User: The target is LWR-salt protein: MNARYVFGVRLRLEPDRSDVSVEPATVETTISIEAPEPGADGWRFFRNTLWHGELSDHEYGCRLAEDWLERSGEIEAVDFRELRADEAYVEALKTEIAADLEAFNAETVTEALSKYLGSSIRVE

The starting antibody Fv, numbered sequentially along each chain, is: VH: QVQLVQSGAEVKKPGSSVKVSCKASGYNFTLGEISWVRQAPGQGLEYLGIIYPLDDKANYNEKFKGRVTITADKSTSTAYMELSSLRSEDTAVYYCARILFNLRSDDLDMDVWGQGTMVTVSS VL: DVVMTQSPLSLPVTLGQPASISCRSSQSLVDDDGDNFFYWFQQRPGQSPRRLIYEISNRDSGVPDRFSGSGSGTDFTLKISRVEAEDVGVYYCMQANFKTGTFGQGTKLEIK

Co-folded model of the target and the binder:
Amino acid sequence: MNARYVFGVRLRLEPDRSDVSVEPATVETTISIEAPEPGADGWRFFRNTLWHGELSDHEYGCRLAEDWLERSGEIEAVDFRELRADEAYVEALKTEIAADLEAFNAETVTEALSKYLGSSIRVE
Amino acid sequence: QVQLVQSGAEVKKPGSSVKVSCKASGYNFTLGEISWVRQAPGQGLEYLGIIYPLDDKANYNEKFKGRVTITADKSTSTAYMELSSLRSEDTAVYYCARILFNLRSDDLDMDVWGQGTMVTVSS
Amino acid sequence: DVVMTQSPLSLPVTLGQPASISCRSSQSLVDDDGDNFFYWFQQRPGQSPRRLIYEISNRDSGVPDRFSGSGSGTDFTLKISRVEAEDVGVYYCMQANFKTGTFGQGTKLEIK
């Protein structure tokens, strides 16, 4: 089973030479981070990081992107796009959420997923 | 291909019960919830309730709580809706539907409805 | 309980002209812990319903671009930019959460 968190990232690129007349540019790119298997360490990333399918803290999101891309001070914006997952991953995710609904402050798995991920799970 | 196939039309007397089946195929039955919706002749859609096959939980429209029971059988990928104490006002087409709340796909089958089951309540 | 009120209930339209359907909820759908969903459904004559729009403005796969949804809070709109003959039917708005859902009364779209 496989899943990835997908983020959009906007980078500011600056020339480091004074004789270059090119203005600083912004580049839009995406990053994909392997999602831990449900039940493994760090599998609750979405619970701590997302709210209704969006990053809950923009500044924290930028710091995560800096770590993932090994770039400091160059990240202008980060937005969450989707969790791309196969059917097996989604089934396992729902099973692990169902085993501890209280940790998600929810009465059903569907409520828990909506609260943090909204409709951002793309089944592939 | 995702498909929901319902049991055939039924004619019932007032005070009896009806149980409509909805067999799912073409997807993992535990991934999608099954909703039940009815439509009286010439009227709009009315939501009855939902079953979550993964954890066997059901939720009901309060209007029907006490008269409706929704169940699922994972081994046959079949959902059931039973309505008791039937009245003439319960005459309707009953639909099952898989309406996904948290998932998206580029495939066309993310919203799938059964063909409907006509239930007629008359003496 | 949430009540969904559609307007108009009957909508005769000339082929190729725009159509607009309003839906109003008795409670705001966005001021909670994000647990409310808003949808548009189409039911062609003699057919089962089908979902057109999920989460206010997102078209399902295979839904033509002429359909668009918008709105927030308590007021929502479905627009058809150019009505075609195949668009005849009844359109329903719906709100849902994890316990139940509520449909509007329906809007019957007809070609005049």

Expert: Every structure and binding verdict here is computed from a model, not measured.

User: Heavy-chain H:Y52 rests against target T108. How does H:Y52K rate as a change to binding?

Expert: Neutral, most likely. The binder adopts a different predicted pose, with the lysine just grazing target Y60, so this says little about the original site. The starting design remains the running best.

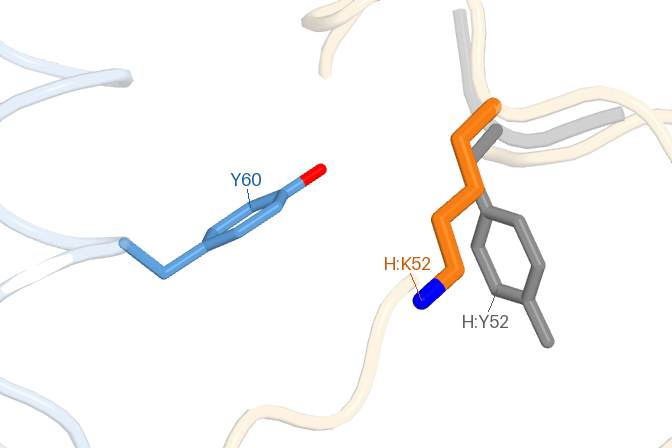
H:Y52K near target Y60, with the old binder overlaid on the new pose (old side chain gray, new orange, target blue). Here and below, any dashes link polar atoms that lie close in one sampled model; some don't hold up in repeat predictions, and the text doesn't count them.

User: Light-chain L:F98 lies against target T110, E111 and S114. Is the L:F98K mutant a better binder than the running best?

Expert: No, it is predicted to be far poorer, and no reliable pose emerges. A flexible, charged lysine probably cannot replace the ring's broad contact with this helix.

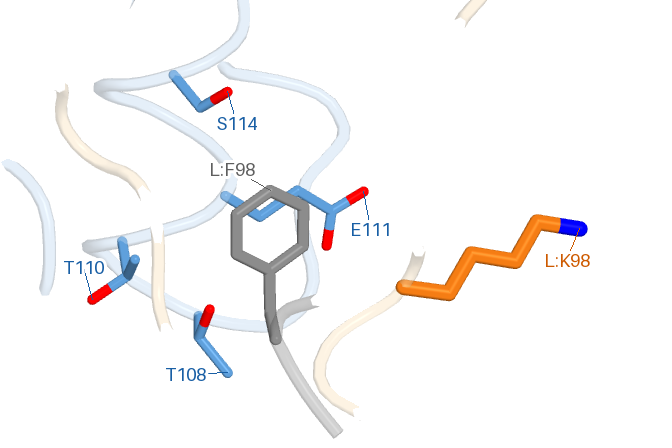
L:F98K overlaid on the earlier pose, with target T108, T110, E111 and S114.

User: L:D35 sits near target E111, another negative charge. Is L:D35I an upgrade or a downgrade?

Expert: A predicted upgrade, and it becomes the running best. The isoleucine packs against target H52. Relief of charge repulsion and the added packing may both contribute.

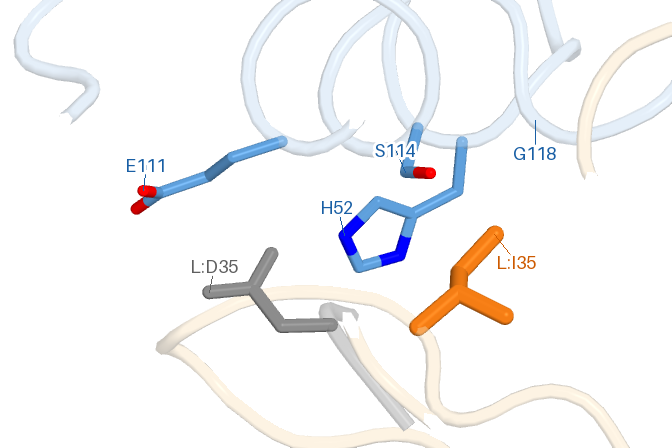
L:D35I with target H52, E111, S114 and G118.

User: H:L108 only brushes target E87 and V123. True or false: H:L108Y would boost affinity.

Expert: False; predicted affinity stays about level, so leucine stays. The tyrosine hydrogen-bonds to target E87, but that bond may only repay the cost of displacing water from both groups.

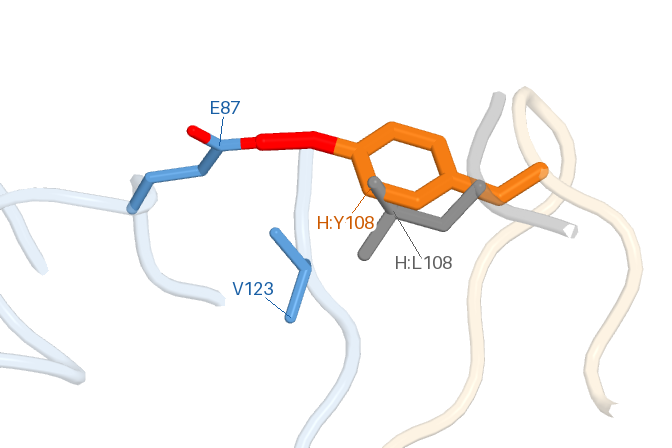
H:L108Y with target E87 and V123.

User: H:E33 hydrogen-bonds to target T110. Is the H:E33Y mutant predicted to bind more strongly?

Expert: No, it appears to bind far more weakly, and its placement is uncertain. The ring may be too bulky, or the acid may be needed: in the starting design, H:E33 also forms a salt bridge with target K94.

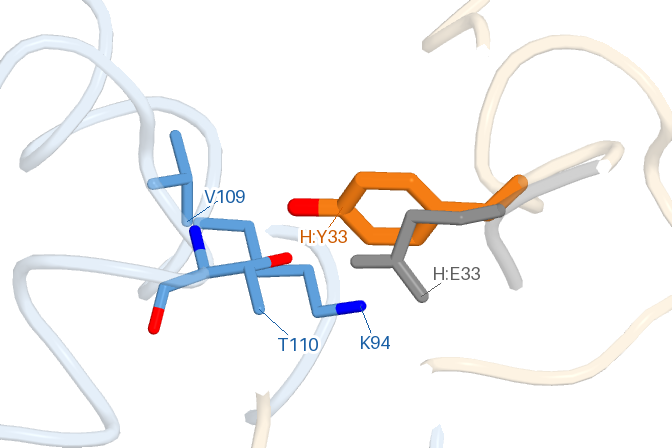
H:E33Y overlaid on the earlier pose, with target K94, V109 and T110.

User: Then rate H:E33Q, at that same partner of target T110.

Expert: Very harmful, most likely, and again the model finds no dependable pose. Glutamine keeps roughly the size of glutamate but drops its charge. The two mutants together suggest that negative charge near target K94 is what matters.

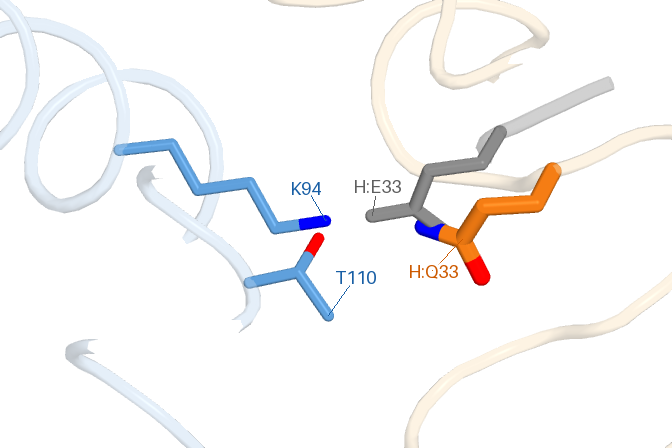
H:E33Q with target K94 and T110.

User: H:K57 hydrogen-bonds to the backbone of target E107. Does H:K57Y make a better binder than the running best?

Expert: No, a poorer one, by prediction. The tyrosine settles against target T108 and T110, while H:Y52 loses its packing on T108. The hydrogen bonds from H:E33 to target T110 and from the H:L31 backbone to target K94 also go. The ring seems to win its place by unsettling its neighbours.

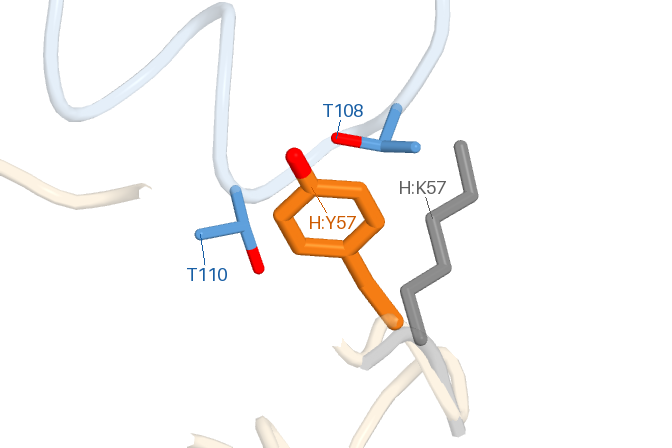
H:K57Y with target T108 and T110, the old binder overlaid on the new pose.

User: L:D31 has no consistent contact with the target. Upgrade or downgrade for L:D31G?

Expert: Neither; a predicted sideways move that is not kept. Glycine makes no lasting contact either. Elsewhere, gains such as H:D55 packing against target T108 may offset losses such as the hydrogen bond from H:N28 to target E91.

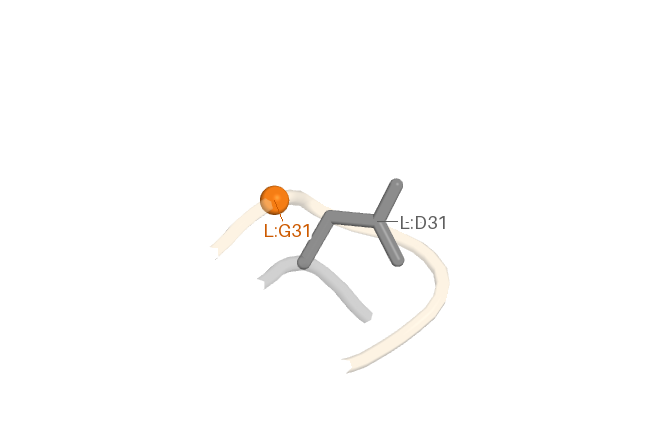
L:D31G, with no target residue close enough to draw.

User: H:N102 packs against target L113 and hydrogen-bonds to target S114 and the G118 backbone. Its own backbone pairs with that of target I121. True or false: H:N102S would raise affinity.

Expert: False; predicted affinity goes down. Serine only skims target T110, G118, S119 and I121, and H:R104 loses its salt bridge to target E82. Serine is probably too short to sustain the asparagine's network.

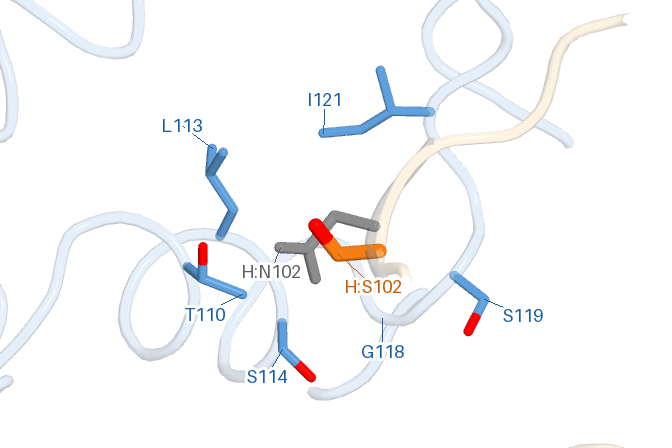
H:N102S with target T110, L113, S114, G118, S119 and I121.

User: H:S105 makes only glancing contact with target V123. Is H:S105G expected to bind more strongly?

Expert: Yes, it appears to, and this mutant becomes the running best. Glycine still hardly reaches V123, and H:R104 loses its salt bridge to target E82 and its hydrogen bond to the target S119 backbone. The contacts do not explain the gain; perhaps glycine lets CDR-H3 bend more comfortably.

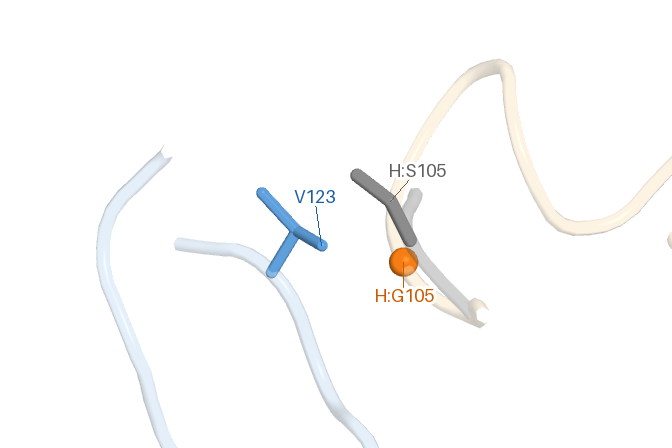
H:S105G with target V123.

User: In the running best, H:Y52 now leans on target T110. How does H:Y52E rate?

Expert: Beneficial, most likely, and it is carried forward. The modelled glutamate forms a salt bridge with target K94. Since lysine here brings no gain in the starting design, the benefit probably comes from complementary charge rather than simply from removing the ring.

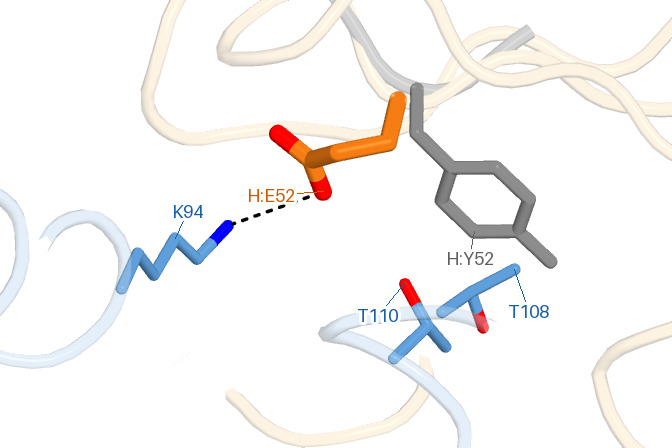
H:Y52E with target K94, T108 and T110.

User: H:G105 just grazes target V123. Is the H:G105I mutant better than the running best?

Expert: No, it is modelled as a much poorer binder. Isoleucine packs against V123, H:D106 gains a salt bridge to target R122, and the H:T30 backbone bonds to target K94. However, H:F101 and H:L108 lose their packing on target T110 and V123, respectively. With glycine ahead of both serine and isoleucine, a bulky, branched residue plausibly strains the loop.

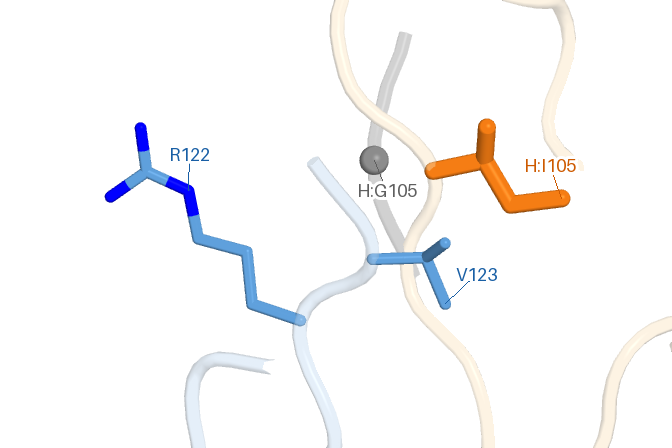
H:G105I with target R122 and V123.

User: H:N102 still engages target L113, S114, G118 and I121. Is H:N102F an upgrade or a downgrade?

Expert: A large predicted downgrade. The ring contacts target K94, T110, L113 and I121, and the backbone pairing survives, but the hydrogen bonds to target S114 and G118 vanish. Serine loses them too, suggesting that these bonds matter more than extra hydrophobic contact.

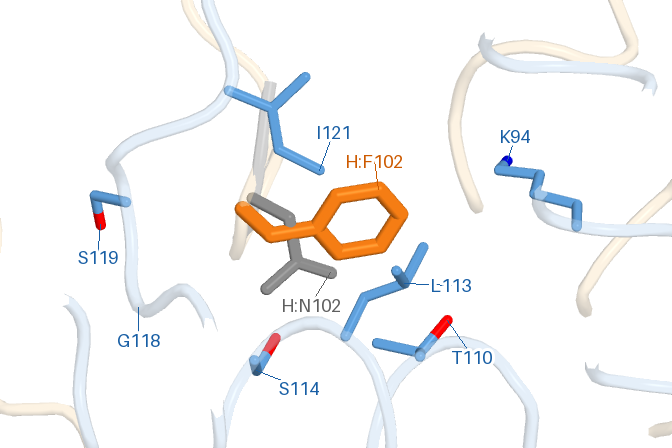
H:N102F with target K94, T110, L113, S114, G118, S119 and I121.

User: H:L103 nestles against target V90, I121 and V123. Is H:L103I predicted to bind more strongly?

Expert: No, it appears to bind more weakly. Isoleucine keeps I121 and V123 but loses V90, probably because branching nearer the backbone alters its reach. Contacts gained between the H:T30 backbone and target K94, and between L:I35 and target H52, apparently do not compensate.

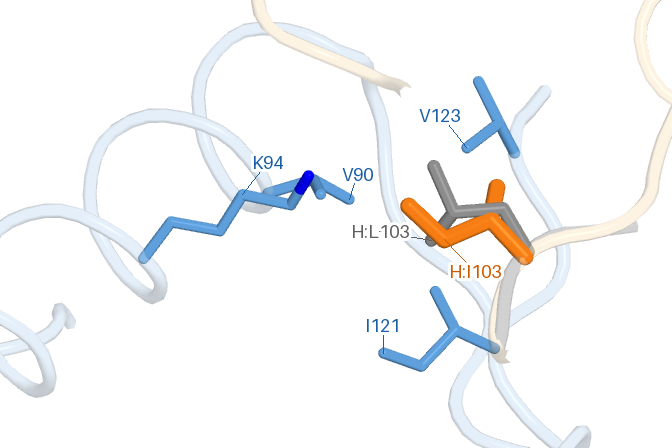
H:L103I with target V90, K94, I121 and V123.

User: Which design is best overall?

Expert: The one carrying the substitutions L:D35I, H:S105G and H:Y52E. It is predicted to bind far better than the start, with a confidently modelled interface.

Its sequence is: VH: QVQLVQSGAEVKKPGSSVKVSCKASGYNFTLGEISWVRQAPGQGLEYLGIIEPLDDKANYNEKFKGRVTITADKSTSTAYMELSSLRSEDTAVYYCARILFNLRGDDLDMDVWGQGTMVTVSS VL: DVVMTQSPLSLPVTLGQPASISCRSSQSLVDDDGINFFYWFQQRPGQSPRRLIYEISNRDSGVPDRFSGSGSGTDFTLKISRVEAEDVGVYYCMQANFKTGTFGQGTKLEIK

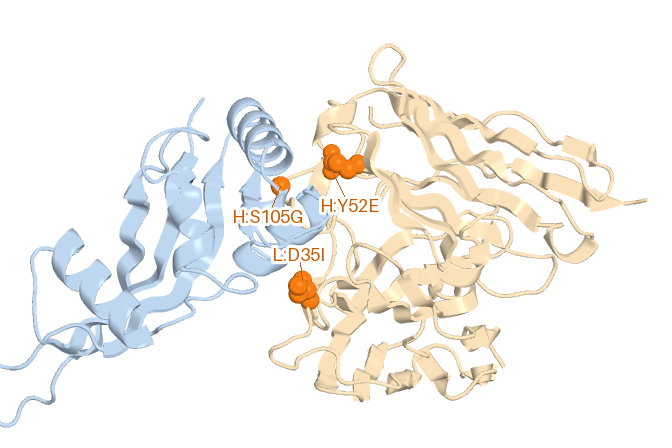
The final complex, with the target pale blue, the binder pale orange and the substituted side chains as orange spheres.

User: What does this target want from a binder?

Expert: The predictions favor a closely fitted CDR-H3. That means asparagine at H:102 for hydrogen bonds to target S114 and G118, leucine at H:103 for the hydrophobic patch of target V90, I121 and V123, and glycine at H:105. The backbones of H:N102 and H:R104 pair with the target strand at I121 and V123.

They also favor acids at H:33 and H:52, near target K94 and T110, and lysine at H:57. On the light chain, they prefer an aromatic ring at L:98 against target T110 and E111, and a nonpolar residue at L:35, which packs against target K115 in the final model.

They argue against an acid at L:35, lysine at L:98, neutralizing H:E33, and added bulk at H:57, H:102 or H:105. On this surface, new packing appears to be a poor trade when it costs established hydrogen bonds or disturbs the loop's fit.